# Mutating a nanobody against a clostridial TetR domain protein

The target was a Clostridia protein annotated as "Transcriptional regulator TetR C-terminal Firmicutes type domain-containing protein".

Target sequence: MGKNLKFVNEKHEKNYISLINKFVSKINKDIDVVLKLISIDEVYNIAKEYIKGTTIEFKELLNDSRMTNTALFIGELAYSFLIKKFAVKSISSTRNLDTDTRNFIINLLDSYATLDKQKISCA

Starting nanobody, numbered sequentially along its chain: QVQLQESGGGLVQPGGSLRLSCAASGSSISEYSVGWYRQPPGKQREWVATILSKDRTFYADSVKGRFAISRDNAKNTVYLQMNDLKPEDTAVYYCNARRGWDLSWGQGTQVTVSS

Backbone model:
Amino acid sequence: MGKNLKFVNEKHEKNYISLINKFVSKINKDIDVVLKLISIDEVYNIAKEYIKGTTIEFKELLNDSRMTNTALFIGELAYSFLIKKFAVKSISSTRNLDTDTRNFIINLLDSYATLDKQKISCA
Amino acid sequence: QVQLQESGGGLVQPGGSLRLSCAASGSSISEYSVGWYRQPPGKQREWVATILSKDRTFYADSVKGRFAISRDNAKNTVYLQMNDLKPEDTAVYYCNARRGWDLSWGQGTQVTVSS
């Protein structure tokens, strides 16, 4: 049913729209994943202080004392797409996520993996 | 692992000042982002201020202009200078220190603002 890209909640979607408008000139599939992840409200409340133009200061963000372990996991996941090093922690590290956030992340990663495989395999 | 101990709390009249200290041991505080939080009576813990390892600072709106966070690496200590204190600033104040997944909390110090 059309829930593949359903945001966690209305706040998450609002945050994402705000970010995508700023990054329109740089958007690609990896940046889109980054923005979808950091716009999750628990992360975005902190991350918005680290957005400078079209640059995200990830190193400072990931060390911010306000980050919960959940926010840190989501932030590190987003960073892995930015630097294109996909040593992502196993799905078992998501057990402390609420259901809506976990489902969003699972669906996002599944969609990205399918798209990425189609690009690489068909070349 | 860093260990943290808060001090400097006490009873103060409205409009007064206090300086809280967050003393670190076991590791250099210079490598950490350090935050101050407070838990008012019967309420949830709330964020107050943060200082990054590169000394960039952030403040909650309710304390901007009245509170200042600072770091003294030689003393391995982070301070929270609290000026123009109000009854609503009454809380237990905690510090924490974060470096990636390394997160430590102090035990807290009581601040009471009352006439």

All structures and binding effects here were predicted by computation, and none was measured in an experiment.

## Step 1: S33R + R56Y

Predicted affinity following S33R + R56Y turned out far lower than that of the starting design, the initial reference. The binder's Ser33, in CDR1, had hydrogen-bonded to the target backbone at Asn63 and Ser65. Its Arg56, in CDR2, had bonded to the backbone of target Glu49 and formed a salt bridge with Glu57. The variant could not be placed reliably. Arginine may have crowded the first site, while tyrosine gave up the positive charge at the second.

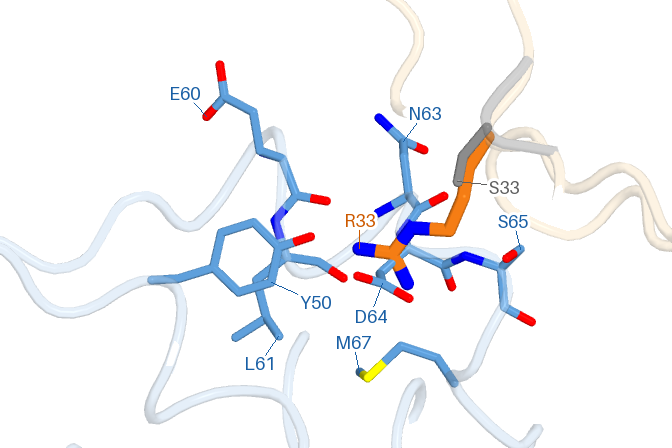
S33R overlaid on the reference pose near target Asn63, Asp64 and Ser65, with the old side chain gray, the new one orange and target residues blue. Only one of the repeated predictions is pictured each time, with dashes for its possible hydrogen bonds; the text goes by what most predictions agree on, which may be fewer bonds.

## Step 2: T50V + N96S + R98Q

Computed affinity after T50V + N96S + R98Q stood well below that of the reference. The binder's Thr50, in CDR2, had hydrogen-bonded to target Ser65, which valine's side chain cannot do. In CDR3, Asn96 had only grazed Ser65, but Arg98 had rested against target Asn63 and Ser65 and bonded to the backbone of Met67. No dependable binding mode emerged, and the loss could not be traced to one mutation.

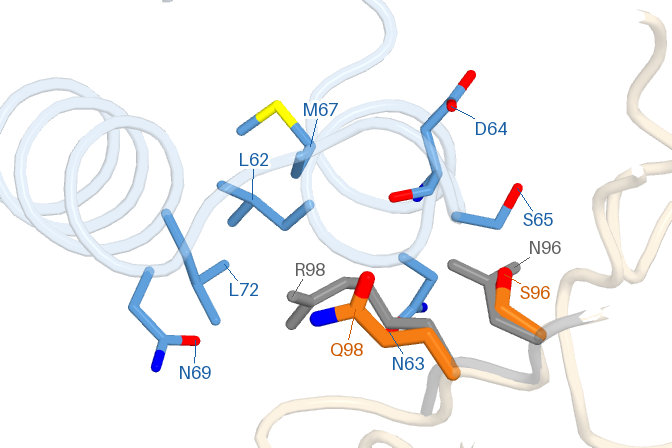
R98Q and N96S superimposed on the reference pose, beside target Asn63, Ser65 and Met67.

## Step 3: N96D + G100S

The N96D + G100S variant was predicted to bind much less avidly than the reference. The binder's Gly100, in CDR3, had used its backbone to hydrogen-bond to target Asn63, a bond serine could in principle keep. Aspartate at binder position 96 brought a negative charge toward an already acidic surface, which may have been unfavorable. With the variant's position uncertain, the contacts offered no firm explanation.

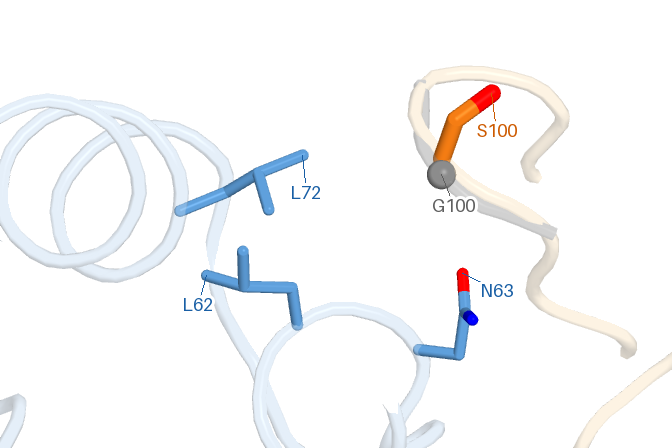
G100S laid onto the reference pose, with target Leu62, Asn63 and Leu72.

## Step 4: F58K + G100T + W101M

In the model, F58K + G100T + W101M engaged the target far less strongly than the reference did. The binder's Phe58, in CDR2, had lain against target Glu49 and Tyr50. Its Trp101, in CDR3, had covered target Asn69, Leu72, Phe73 and Glu76, also hydrogen-bonding to the glutamate. Losing both aromatic side chains plausibly explained the lack of a settled pose, though the threonine could have contributed.

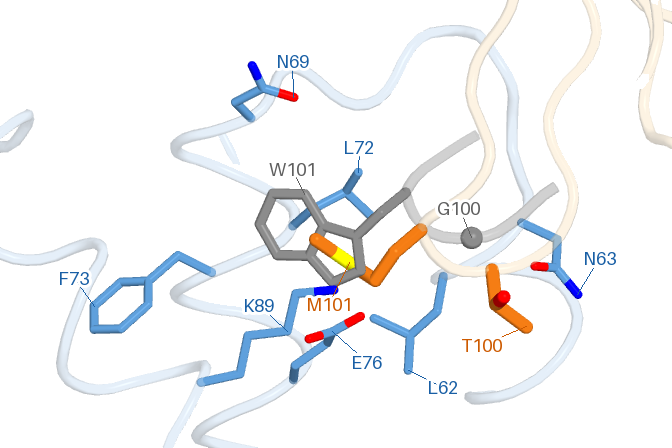
W101M and G100T, with target Asn63, Leu72, Phe73 and Glu76.

## Step 5: R56Q + R98S + G100T

Compared with the reference, R56Q + R98S + G100T produced much looser predicted binding. Glutamine could not reproduce the salt bridge from binder Arg56 to target Glu57, and serine was probably too short to follow binder Arg98 to the backbone of target Met67. The complex was too uncertain to separate these effects from that of Thr100.

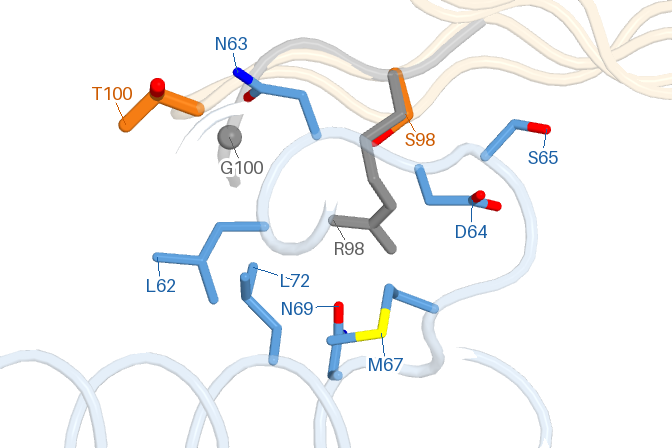
R98S and G100T overlaid on the reference pose, near target Asn63, Ser65 and Met67.

## Step 6: S33V + T50I

Modelled affinity following S33V + T50I turned out sharply lower. Binder Ser33 and Thr50 had both made hydrogen bonds to the target loop around Ser65. Their replacements were branched and nonpolar, adding bulk without a hydroxyl group. The pair may have fitted poorly there, but no trustworthy pose was available to show it.

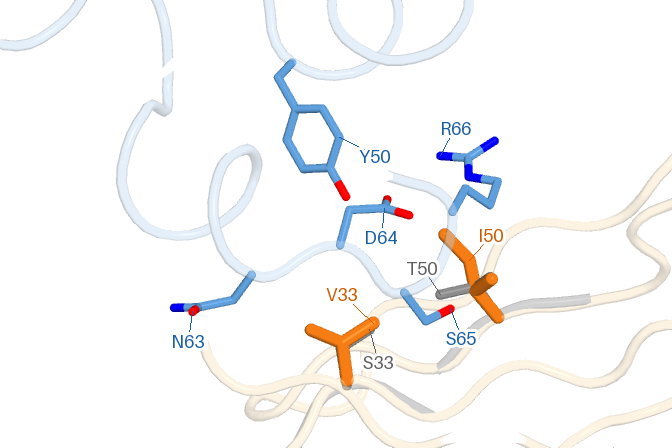
S33V and T50I superimposed on the reference pose, beside target Asn63, Asp64, Ser65 and Arg66.

## Step 7: L52H + N96G + R98G

Predicted affinity after L52H + N96G + R98G stood far below that of the reference. The binder's Leu52, in CDR2, had nestled against target Tyr50 and Glu60, and histidine changed both its shape and its polarity. The glycines stripped side chains from CDR3, including the arginine that had lain along the target loop. They may also have made CDR3 floppier, and the variant found no convincing placement.

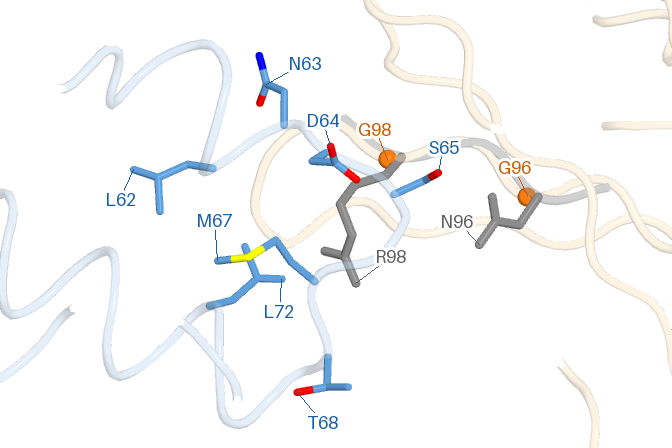
R98G and N96G, with the target stretch from Leu62 to Thr68.

## Step 8: T50S + R98G

The T50S + R98G variant was expected to bind far less avidly than the reference. Serine kept the hydroxyl that binder Thr50 had offered target Ser65, whereas glycine kept none of the side chain of binder Arg98. That made R98G the likelier cause, although the variant's contacts were unresolved and neither mutation was tested alone.

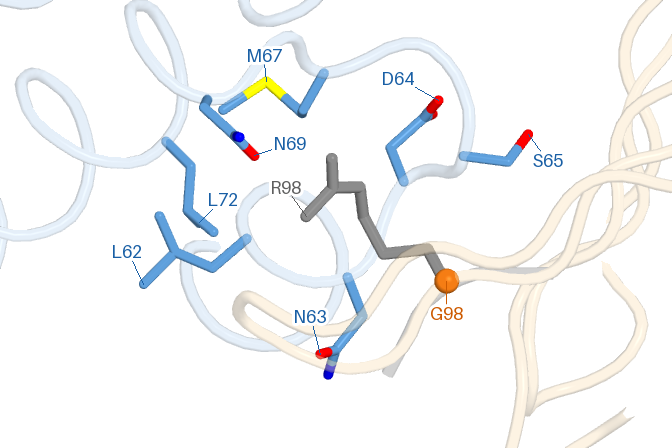
R98G laid onto the reference pose, near target Asn63, Ser65 and Met67.

## Step 9: S33L + G35M

The S33L + G35M variant was computed to engage the target much less strongly than the reference did. In the binder's CDR1, Ser33 had sat against target Asp64 and Gly35 had just brushed target Ser65. Larger side chains may have pushed that loop away, which would fit the absence of a credible pose.

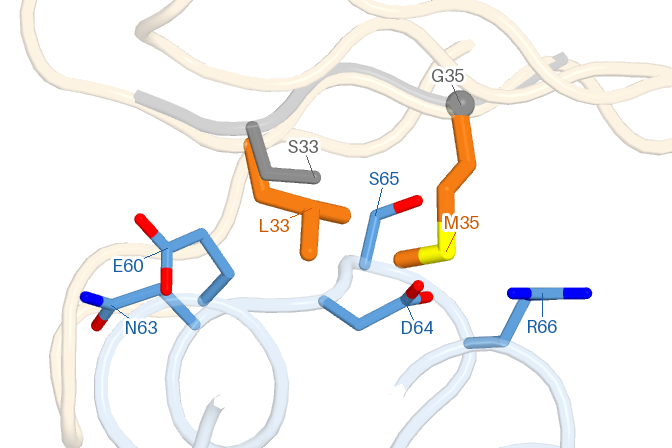
S33L and G35M overlaid on the reference pose, beside target Asn63, Asp64 and Ser65.

## Step 10: D55G

Compared with the reference, D55G produced tighter predicted binding. Binder position 55, in CDR2, made no lasting contact with the target as either aspartate or glycine, so direct contacts did not explain the gain. Removing a negative charge may have eased repulsion from the target's glutamates, or glycine may have relaxed the turn beside binder Arg56. This variant became the reference.

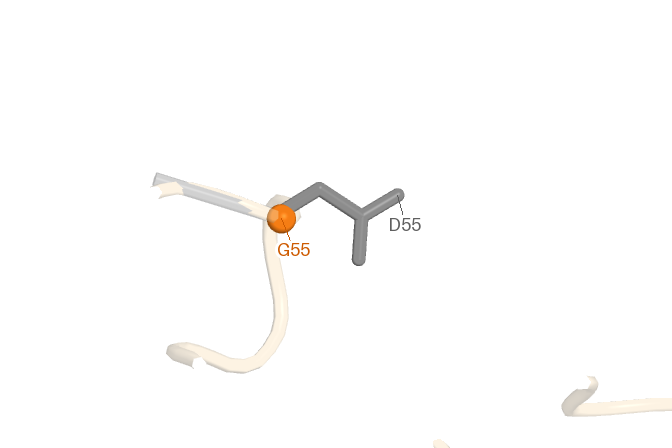
D55G, with no target residue close enough to be drawn.

## Step 11: F58N + G100Y

Computed affinity following F58N + G100Y turned out far lower, and the reference stayed as it was. Binder Asn58 hydrogen-bonded to target Glu49 but lost the phenylalanine's packing against Glu49 and Tyr50. Binder Tyr100 kept the backbone bond to target Asn63 and added contact with Leu62, while binder Arg56 leaned onto target Tyr50. The new contacts may have been poor compensation for the ring at position 58, or the tyrosine may have carried its own cost.

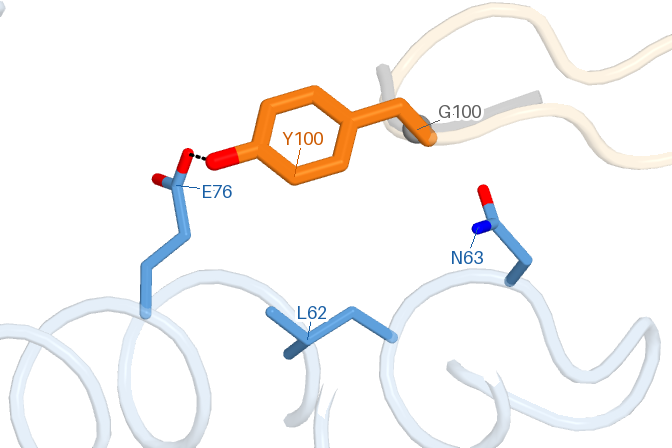
G100Y, with target Leu62, Asn63 and Glu76.

## Step 12: R56V + F58L + N96R

Modelled affinity after R56V + F58L + N96R stood well below that of the reference. In that reference, binder Arg56 had paired with target Glu57 and Glu60, and binder Asn96 had bonded to the backbone of target Ser65. Valine removed the charge, leucine replaced the flat ring of binder Phe58, and arginine added bulk at 96. Any of these could have left the variant without a clear binding mode.

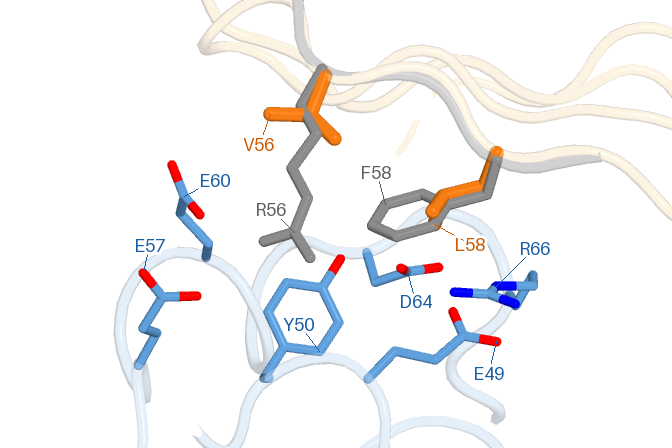
R56V and F58L superimposed on the reference pose, near target Glu49, Tyr50, Glu57 and Glu60.

## Step 13: R56Y

The R56Y variant was predicted to bind far less avidly than the reference. Here the loss, along with the failure to settle on the target, belonged to a single mutation. Binder Arg56 had combined a hydrogen bond to the backbone of target Glu49 with salt bridges to Glu57 and Glu60. This acidic patch appeared to favor a long, positively charged hydrogen-bond donor, consistent with the earlier losses involving tyrosine, glutamine and valine here.

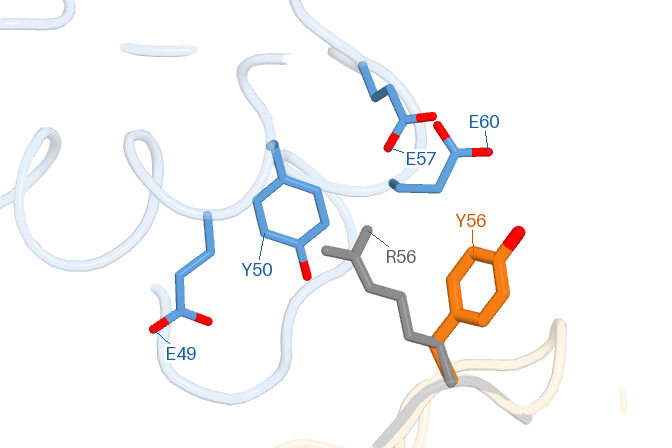
R56Y, with target Glu49, Tyr50, Glu57 and Glu60.

## Step 14: S33G + T50I

In the prediction, S33G + T50I engaged the target more strongly than the reference did, and both mutations were carried forward. Binder Gly33 gave up serine's hydrogen bonds and only skimmed target Asn63. Binder Ile50 traded the bond to target Ser65 for packing against Arg66.

Elsewhere, binder Glu31, Tyr37 and Ser53 gained hydrogen bonds to target Asn63, Arg66 and Glu60, respectively. Binder Asn96 lost its bond to the backbone of target Ser65, and binder Arg98 its packing against target Met67.

Step 6 had paired the same isoleucine with Val33, albeit without D55G. The contrast suggested that small size at position 33 mattered more than a hydroxyl.

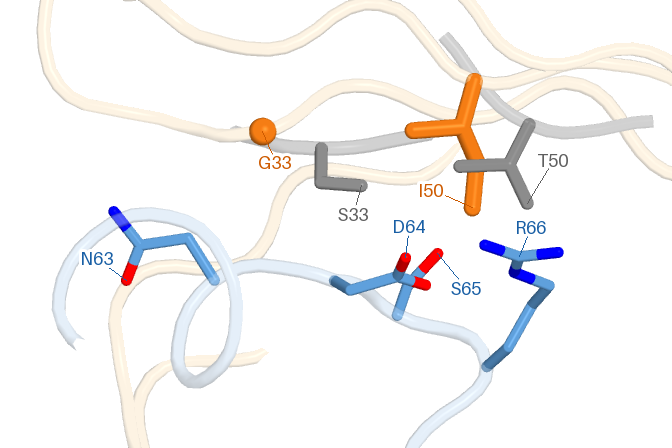
T50I and S33G, with target Asn63, Asp64, Ser65 and Arg66.

## Step 15: R56Y + F58T + R98L

Compared with the reference, R56Y + F58T + R98L produced much looser computed binding, with no well-defined pose. R56Y had already been costly alone. Threonine also removed the binder ring that lay against target Tyr50, and leucine could not supply the bonds from binder Arg98 to the target backbone at Asp64 and Met67. Whether those changes added to the loss remained unclear.

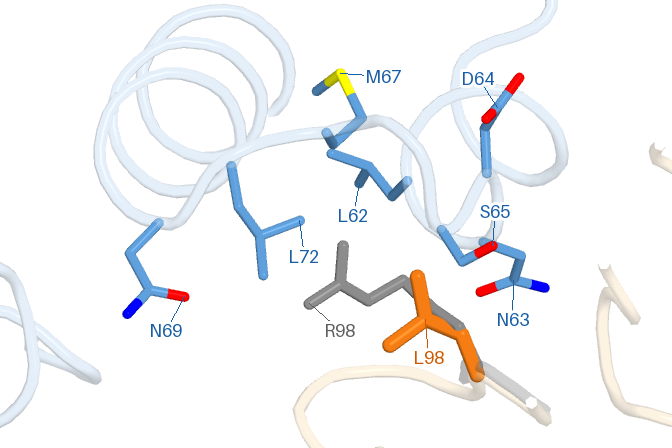
R98L laid onto the reference pose, near target Asn63, Asp64, Ser65 and Met67.

## Step 16: I50T + L52N + G100K

Predicted affinity following I50T + L52N + G100K turned out higher, making this variant the reference. Binder Thr50 recovered its hydrogen bond to target Ser65, while binder Asn52 only lightly touched target Tyr50 and Glu60. Binder Lys100 kept the backbone bond to target Asn63 and packed against Leu62, replacing glycine's backbone bond to that leucine.

Binder Glu31 and Lys54 gained salt bridges with target Lys59 and Glu60, respectively, and binder Gly33 made a backbone-to-backbone bond with target Asn63. Hydrogen bonds from binder Tyr37, Ser53 and Asn96 to the target were lost. Better charge pairing may have helped, but no single mutation could be credited.

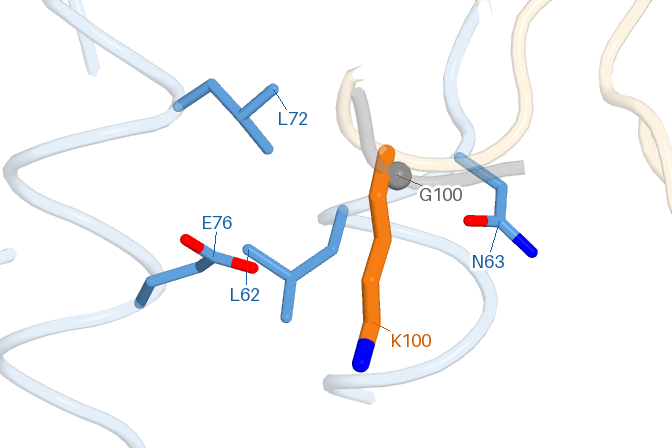
G100K, with target Leu62, Asn63, Leu72 and Glu76.

## What the target wants from a binder

The best design overall came from step 16 and differed from the start by S33G + L52N + D55G + G100K. Its interface was modelled with confidence, and its predicted binding was far stronger than the starting design's.

Final sequence: QVQLQESGGGLVQPGGSLRLSCAASGSSISEYGVGWYRQPPGKQREWVATINSKGRTFYADSVKGRFAISRDNAKNTVYLQMNDLKPEDTAVYYCNARRKWDLSWGQGTQVTVSS

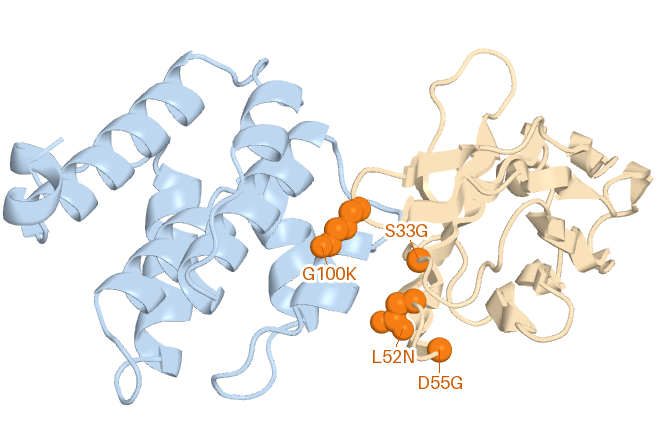
The final complex, with the target pale blue, the binder pale orange and side chains that differ from the start as orange spheres.

The predictions favored a close, largely polar fit around the target loop from Asn63 to Met67. Binder Tyr37, Thr50 and Asn96 hydrogen-bonded to target Ser65, binder Arg98 reached the backbone of target Met67, and binder Trp47 lay against target Arg66. Glycine at binder position 33 appeared to leave room for this loop. Position 50 also accepted isoleucine alongside that glycine.

On either side, the models favored aromatic packing: binder Phe58 against target Glu49 and Tyr50, and binder Trp101 over target Leu72 and Phe73, with a hydrogen bond to Glu76. They also favored complementary charges, with binder Lys54 opposite target Glu60 and binder Glu31 opposite target Lys59. Glycine was preferred to aspartate at binder position 55, and lysine fitted at 100.

The clearest thing to avoid was replacing binder Arg56, although in the final model it kept only its bond to the backbone of target Glu49. The predictions also disfavored bulk at binder position 33 and the loss of Phe58, Arg98 or Trp101, but those lessons came from combined mutations and were less certain.